The target was a glutaredoxin from Actinomycetota, with this sequence: MRDGSVMEIVLLSQDHCKWCDDAKAILERITPAYPASFVVVDLDSAAGRELAARGGVLFPPGLFIDGDLFSYGRLSQRKLARELDQQLSNRDQR

The starting binder was a nanobody, numbered here straight along its chain and not by an antibody scheme: QVQLQESGGGLVQAGGSLRLSCAASGSISRFNGMGWYRQAPGKEREQVAGINDDGDIYYADSVKGRFTISRDNDTVYLQMNSLKPEDTAVYYCAASYFSPSVGPRYVQYWGQGTQVTVSS

In silico complex, binder last:
Amino acid sequence: MRDGSVMEIVLLSQDHCKWCDDAKAILERITPAYPASFVVVDLDSAAGRELAARGGVLFPPGLFIDGDLFSYGRLSQRKLARELDQQLSNRDQR
Amino acid sequence: QVQLQESGGGLVQAGGSLRLSCAASGSISRFNGMGWYRQAPGKEREQVAGINDDGDIYYADSVKGRFTISRDNDTVYLQMNSLKPEDTAVYYCAASYFSPSVGPRYVQYWGQGTQVTVSS
């Protein structure tokens, strides 16, 4: 049995949004160190609005890990790295 | 069990004001954030305003300067001034809670919605 699946991160982003730009930079910087990938979804698209509503995003950006809301608003690199470490640890224990 | 209940909706003339409130019940600690969404007929549900326990506030561009969000513990309010027919929608309260024990870091709760109708 193989648990090498990649964590899927979705960044729900808007134009003219500093916190969104910062979050993108954080993701570009740290995801290479994990079995993780990310895609950016435009909050003002139909798909983005649906995701924001389904997840209950209170502030842009929204960040989802494997379909679950992890963060909204200002993204903390330290908190994200800690979460990715925890998810890796949980997978290894199983 | 957490439940959110909106109140304050109704029919109002354009240019008028309404104040929505949303109270939480159930055995919970403090919500990390609360806010408002709305859904007009035939349209997708959209963000209106949000407030978190750090005091950060968000407003959608369409309501900025006209709507004011505020929070008192686990009750959130939306003061809506200078209402326009375009503000007609069902308004939903939303709240997020950090779950220390399982899976997703934030658990989202929704109210049942309150109708706001703005006539010209």

The site centred on a target loop running from G56 to P60, flanked by a helix carrying A52 and A53, and by W19 and Y72. The nanobody's CDR2 covered the target's F59, its CDR3 reached across G56 and Y72, and its framework leaned on the helix. Every structure and outcome I will describe was computed by a model, and none was measured. Each mutant was compared with the best design up to then, which I will call the parent sequence.

We began with G50Y in CDR2 and S96G in CDR3. G50 had grazed the target's L58 and F59, while S96 had packed against and hydrogen-bonded to the target's Y72. The mutant seemed, by prediction, to bind far less strongly than the parent sequence. The model could not place it reliably. A ring may not have fitted where glycine sat, and the serine's hydroxyl was gone too.

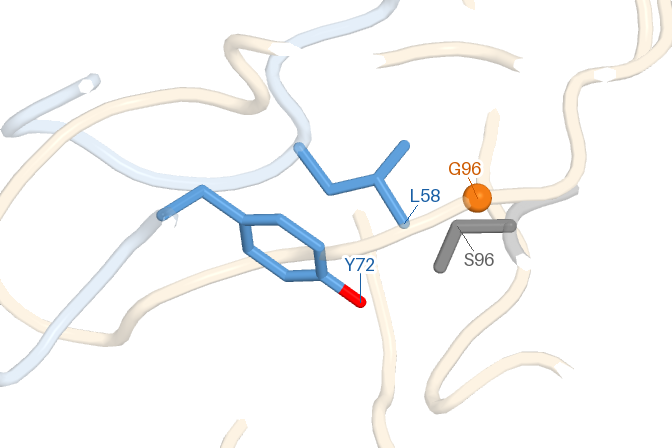
S96G near the target's L58 and Y72, with the old side chain gray, the new one orange and target residues blue. Here and below, any dashes link polar atoms that lie close in one sampled model; the text follows the consensus of the predictions, so the two can differ.

Next, the binder was altered by N32P in CDR1 and I57L in CDR2, whose original residues had only brushed the target's Y72 and F59, respectively. Its predicted grip loosened, and its position became uncertain. Such light contacts explain little, though proline might have distorted CDR1.

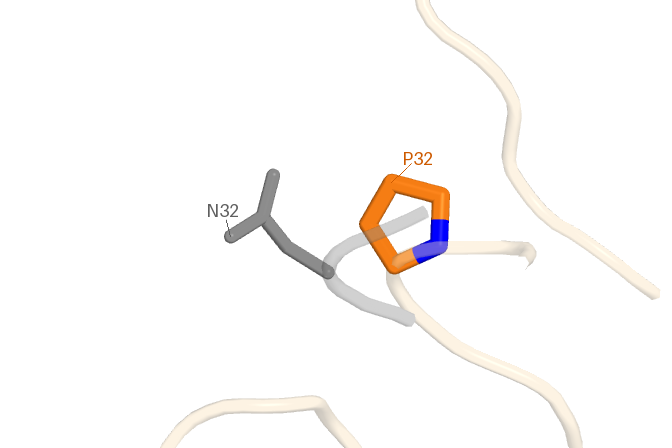
N32P, with no target residue near enough to be drawn.

N52G removed a CDR2 side chain that lay on the target's F59, and Y106E replaced a CDR3 ring that lay on the target's F70 and Y72. Grafting these onto the parent sequence greatly weakened the modelled hold. No dependable pose emerged. Both mutations gave up packing against aromatic rings, which glycine and a charged glutamate would be poorly suited to restore.

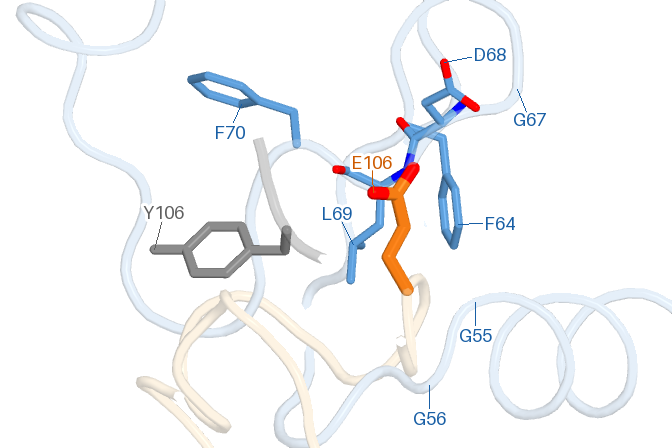
Y106E beside the target's G56, L69 and F70.

Then came G33D and R105Y. G33, in CDR1, had been in faint contact with the target's L58 and Y72, and R105, in CDR3, had formed a salt bridge with the target's E83. Relative to the parent sequence, computed binding deteriorated. The complex was left unresolved. Losing the salt bridge could have mattered, as could placing a charge beside a leucine.

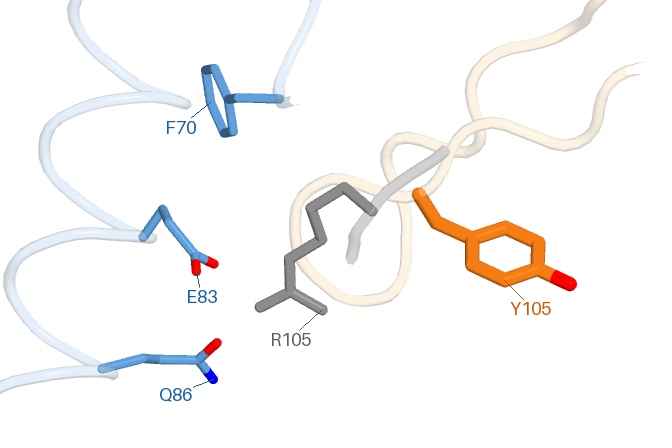
R105Y with the target's F70, E83 and Q86.

Y58L and Y106V exchanged tyrosines for smaller aliphatic residues. Y58, in CDR2, had rested on the target's F59 and P60, and Y106 on the target's F70 and Y72. This mutant appeared to bind less strongly in the model, which found no convincing arrangement. Perhaps hydrophobicity alone could not substitute for a flat ring at one or both positions.

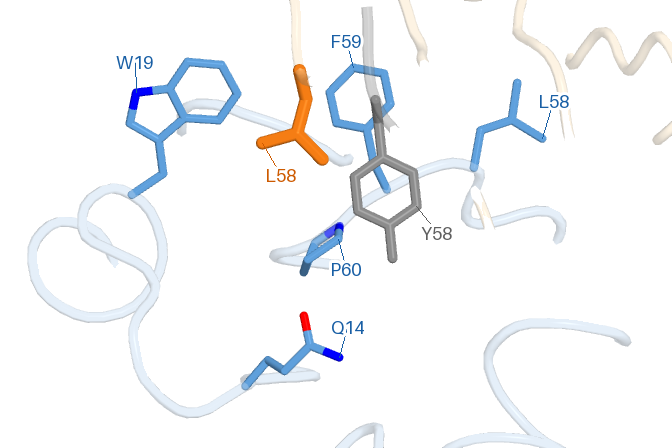
Y58L among the target's W19, F59 and P60.

The binder was next changed by G35V, where a CDR1 glycine had skimmed the target's L58, and N52K, where asparagine had met the target's F59. Its expected grip slackened sharply, with no trustworthy pose to inspect. Valine may have crowded the leucine, or the long, charged lysine may have suited the phenylalanine poorly.

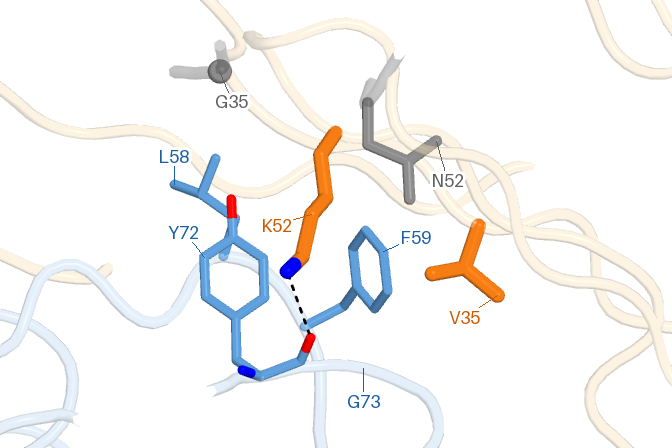
N52K and G35V facing the target's L58, F59 and Y72.

I57Y enlarged a residue at the fringe of the target's F59, while Y106L removed the ring lying against the target's F70 and Y72. Adding this pair cost the parent sequence much of its predicted hold. The model settled on no clear pose. Leucine might have covered those rings less well, but the extra bulk at binder position 57 was also a suspect.

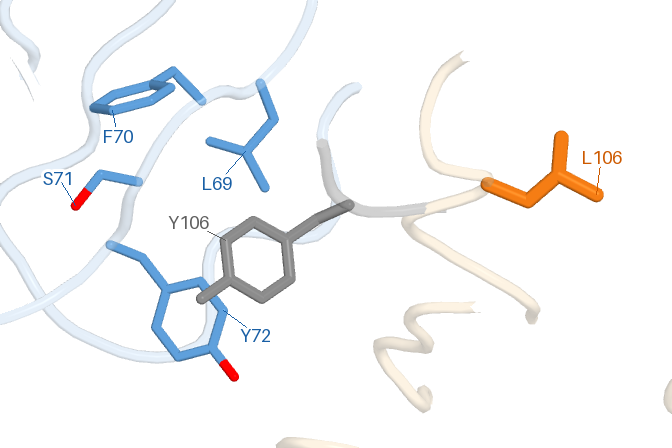
Y106L beside the target's L69, F70 and Y72.

Y58F took the hydroxyl off the ring packed on the target's F59 and P60, and S96R replaced the serine bonded to the target's Y72. Modelled binding declined, and the placement was unreliable. Arginine, far longer than serine, was the more drastic substitution and may have lacked room, although its effect was not isolated.

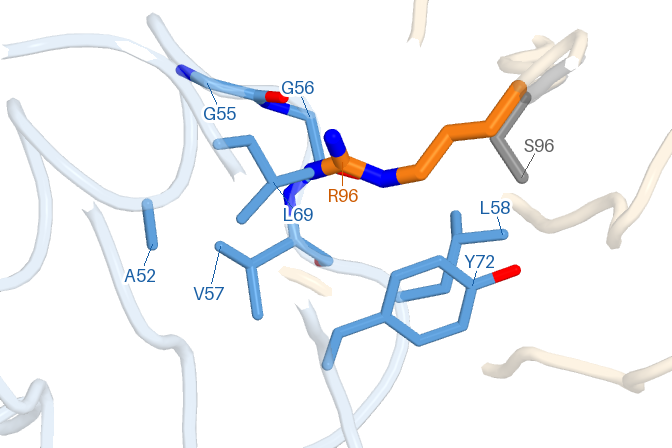
S96R near the target's G56, L58 and Y72.

Y58F was then paired with D56N, also in CDR2. D56 had packed on the target's W19 and F59, next to the tyrosine's patch on the target's F59 and P60. The prediction suggested much weaker binding than for the parent sequence, without a credible pose. Both mutations nearly preserved shape, so the packing does not explain this. The aspartate's charge may have mattered.

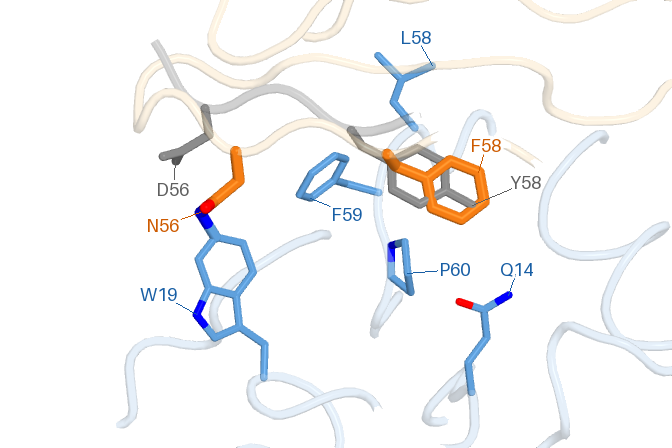
Y58F and D56N with the target's W19, F59 and P60.

G35Q and A94Y, the latter at the base of CDR3, enlarged small residues that had both lightly touched the target's L58. The computed grip became far looser, and the binder had no well-defined position. My inference is that their smallness had left room for the target's leucine.

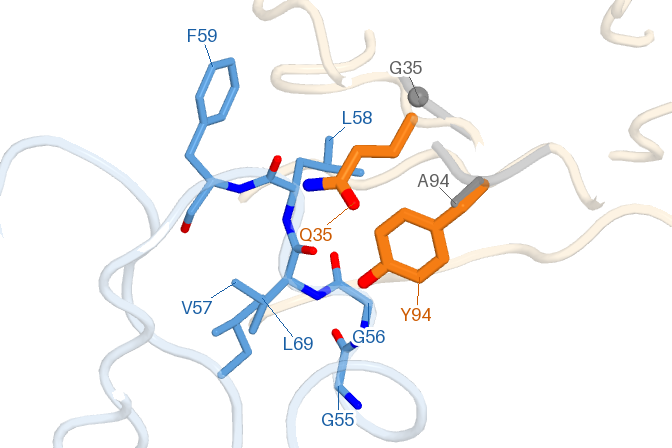
G35Q and A94Y around the target's V57, L58 and F59.

V107F and Q108V were neighbours in CDR3. V107 had made no lasting contact, whereas Q108 had packed on the target's G55 and G56. Grafting them onto the parent sequence improved its predicted grip, and this mutant became the parent sequence. F107 still had no consistent partner, and V108 kept only the target's G56. Elsewhere, the binder's Y106 gained the target's L69, while its W110 left the target's G56. A nonpolar residue may have suited position 108, or the pair may have reshaped the loop.

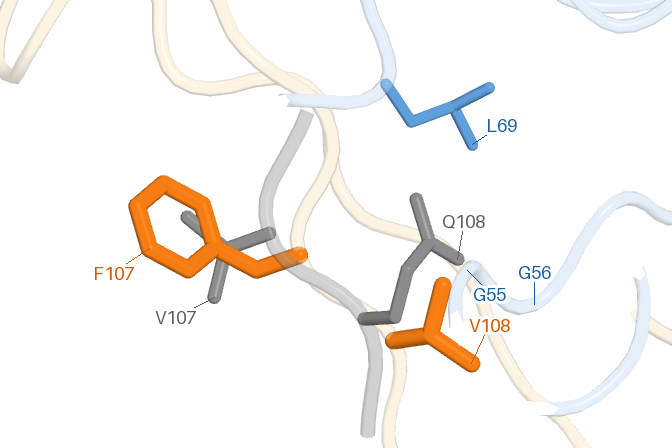
Q108V and V107F near the target's G55, G56 and L69.

With G35R and N52S, we revisited the glycine bordering the target's L58 and the asparagine packed on the target's F59. Against the new parent sequence, computed binding deteriorated badly. No firm pose was found. As with valine and glutamine, there may have been too little space at binder position 35, and serine offered less packing surface than asparagine.

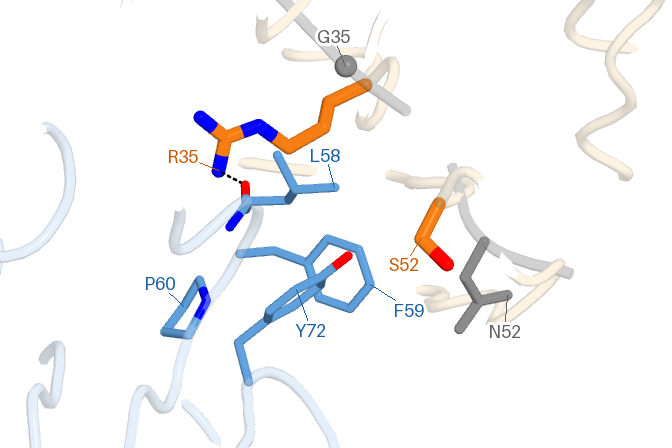
N52S and G35R with the target's L58, F59 and Y72.

D53N neutralized a CDR2 residue that had no regular contact, and V108I lengthened the side chain resting on the target's G56. The mutant was predicted to bind far more strongly, so it took over as the parent sequence. The pose shifted, and I108 now reached the target's A53, G56 and L58. The binder's N32 backbone hydrogen-bonded to the target's Y72, while the binder's N52 packed on that tyrosine and bonded to its backbone. In exchange, framework residues Y37 and R45 left the target's A53, and Y37 lost its bond to the target's A52 backbone. Isoleucine plausibly filled a nonpolar hollow better, although N53, still without a steady contact, could have helped indirectly.

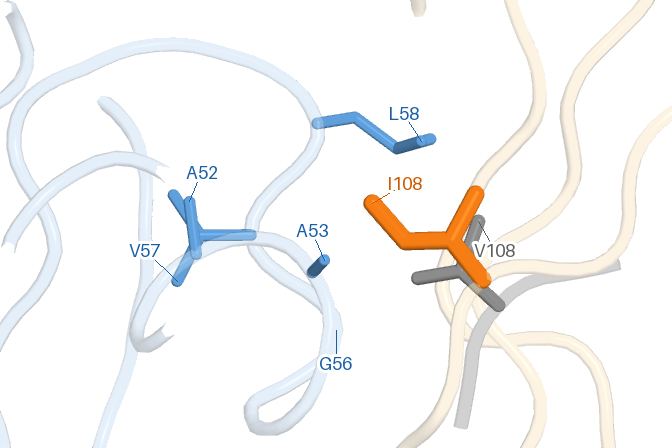
V108I among the target's A52, A53, G56, V57 and L58.

The binder was then altered by G33I, at the glycine grazing the target's L58 and Y72, and I108V, shortening the residue set against the target's A53, G56 and L58. Its modelled hold weakened greatly, and the pose became indeterminate. Valine had been workable in an earlier parent sequence, so crowding at position 33 may have compounded any lost packing.

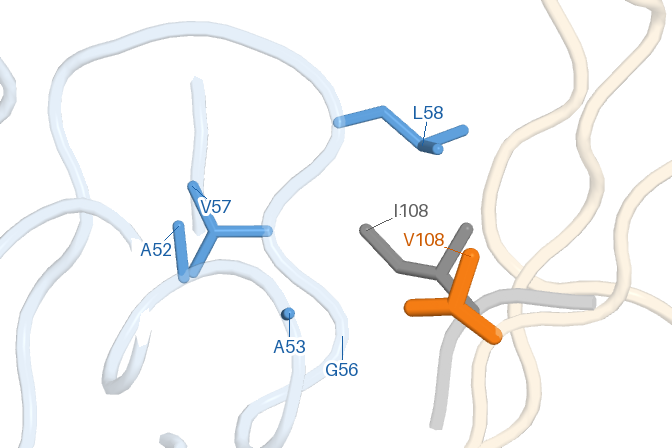
I108V beside the target's A53, G56 and L58.

P100L and V102L changed CDR3 residues that had no sustained contact with the target. Introducing them tightened the expected grip, and both were carried into the next parent sequence. Neither leucine made a steady contact either. However, the binder's S96 gained packing on the target's G56, and its I108 added the target's A52 and V57. The effect was presumably indirect, through the shape of the loop.

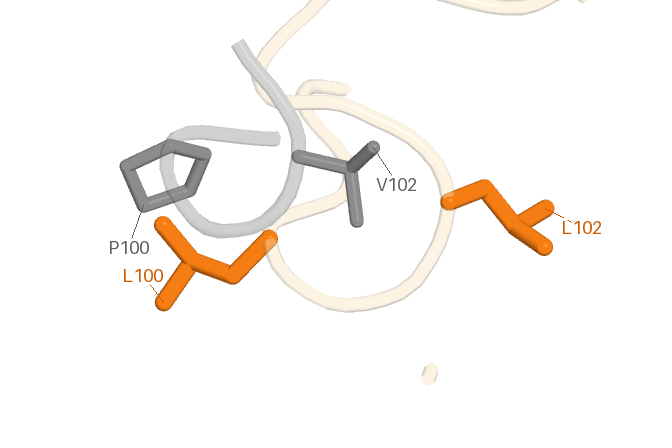
P100L and V102L, with no target residue within drawing range.

G33W put a large ring where glycine had brushed the target's L58 and Y72, and Y58P removed the ring covering the target's F59 and P60. Predicted binding fell steeply, leaving no reliable complex. Tryptophan may have found no room, while proline would have sacrificed aromatic packing and could have disturbed the backbone.

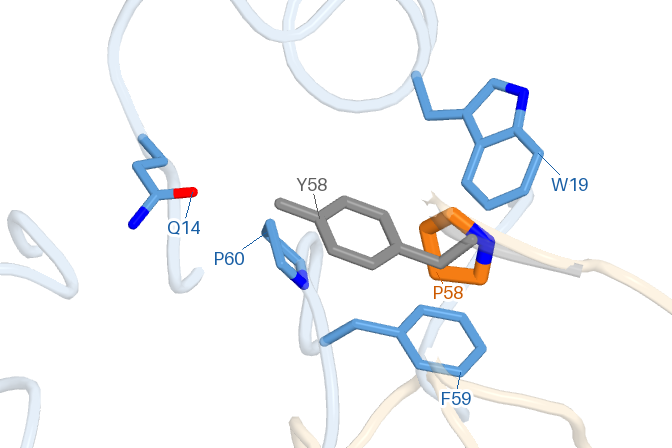
Y58P near the target's W19, F59 and P60.

Y58F returned, now with I108L. The tyrosine had lain on the target's F59 and P60. The isoleucine had packed on the target's A52, A53 and G56 through L58, with a backbone hydrogen bond to that A53. This mutant seemed to bind about as strongly in the model, and the parent sequence stayed. Both new residues kept those contacts, though the binder's S96 lost its packing on the target's L58. The tyrosine hydroxyl thus looked dispensable here, which cast suspicion on S96R and D56N in the earlier pairings, albeit in a different parent sequence.

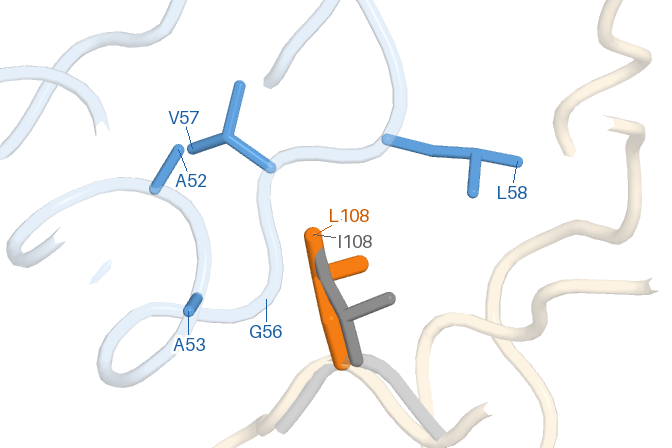
I108L against the target's A52, A53, G56, V57 and L58.

I51A shortened a CDR2 residue that only glanced off the target's F59 and Y72. With it came Y106L, at a tyrosine whose backbone by now hydrogen-bonded to that of the target's G56. The binder's computed grip loosened. A51 remained marginal, and L106 packed on the target's L69 but no longer made the backbone bond. The binder's I108 lost the target's A52 and V57, which suggests that CDR3 sat less snugly. Moving the binder's R105 away from the like-charged R54 of the target apparently did not compensate.

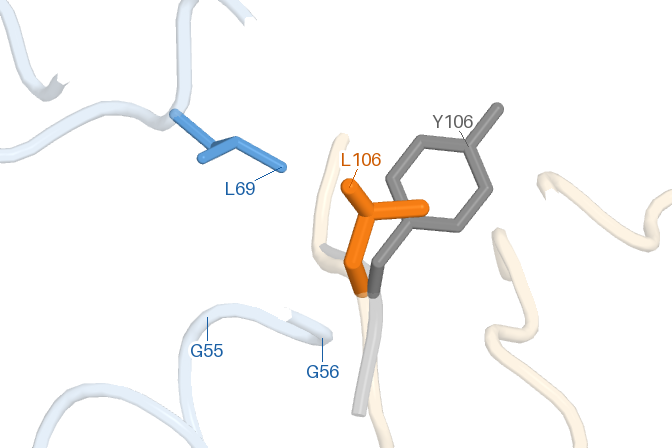
Y106L with the target's G55, G56 and L69.

I51P changed that same isoleucine near the target's F59 and Y72, and Y58K replaced the ring on the target's F59 and P60. Applied to the parent sequence, they loosened its predicted grip severely, and the model could not position the mutant with confidence. Proline may have disrupted the base of CDR2, and lysine was probably a poor stand-in for a ring.

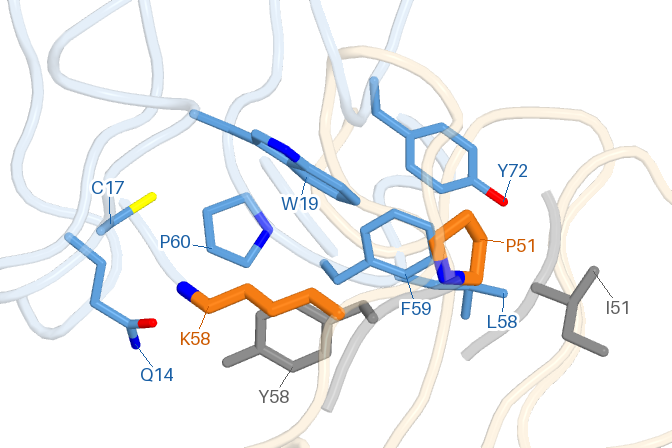
Y58K and I51P facing the target's W19, F59, P60 and Y72.

The best design overall therefore carried D53N, P100L, V102L, V107F and Q108I. It was predicted to bind far better than the starting nanobody, with a confidently modelled interface, and this was its sequence: QVQLQESGGGLVQAGGSLRLSCAASGSISRFNGMGWYRQAPGKEREQVAGINNDGDIYYADSVKGRFTISRDNDTVYLQMNSLKPEDTAVYYCAASYFSLSLGPRYFIYWGQGTQVTVSS

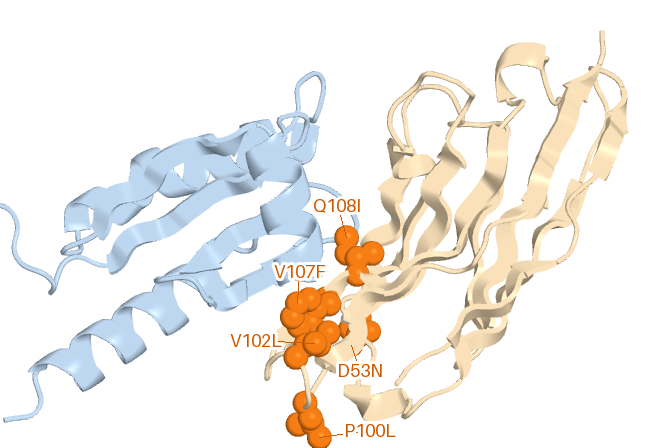
The final complex, with the target pale blue, the binder pale orange and side chains that differ from the start as orange spheres.

So what did this target want? The predictions favored a medium-sized aliphatic residue, isoleucine or leucine, at binder position 108, nestled between the target's A52–A53 and G56–L58. They favored an aromatic ring, tyrosine or phenylalanine, at binder position 58, over the target's F59 and P60. The binder's N52 spanned the target's F59 and Y72, and its D56 packed on the target's W19 and F59 while bonding to the backbone of the target's R74. The binder's small, polar S96 and the backbone of its Y106 held the target's G56, with F107 resting on the target's R54. In the framework, Y37 bonded to the target's L58 backbone and Q47 to the target's Q14, though neither was varied.

The predictions argued against enlarging the binder's G33, G35 or A94 near the target's L58, against prolines at binder positions 32, 51 and 58, and against replacing N52, D56, S96 or Y106. Mutations always came in pairs, so these are patterns and not verdicts on single residues. Broadly, the model preferred space for the target's leucine, cover for its aromatic rings, and a CDR3 lying close along its glycine-containing loop.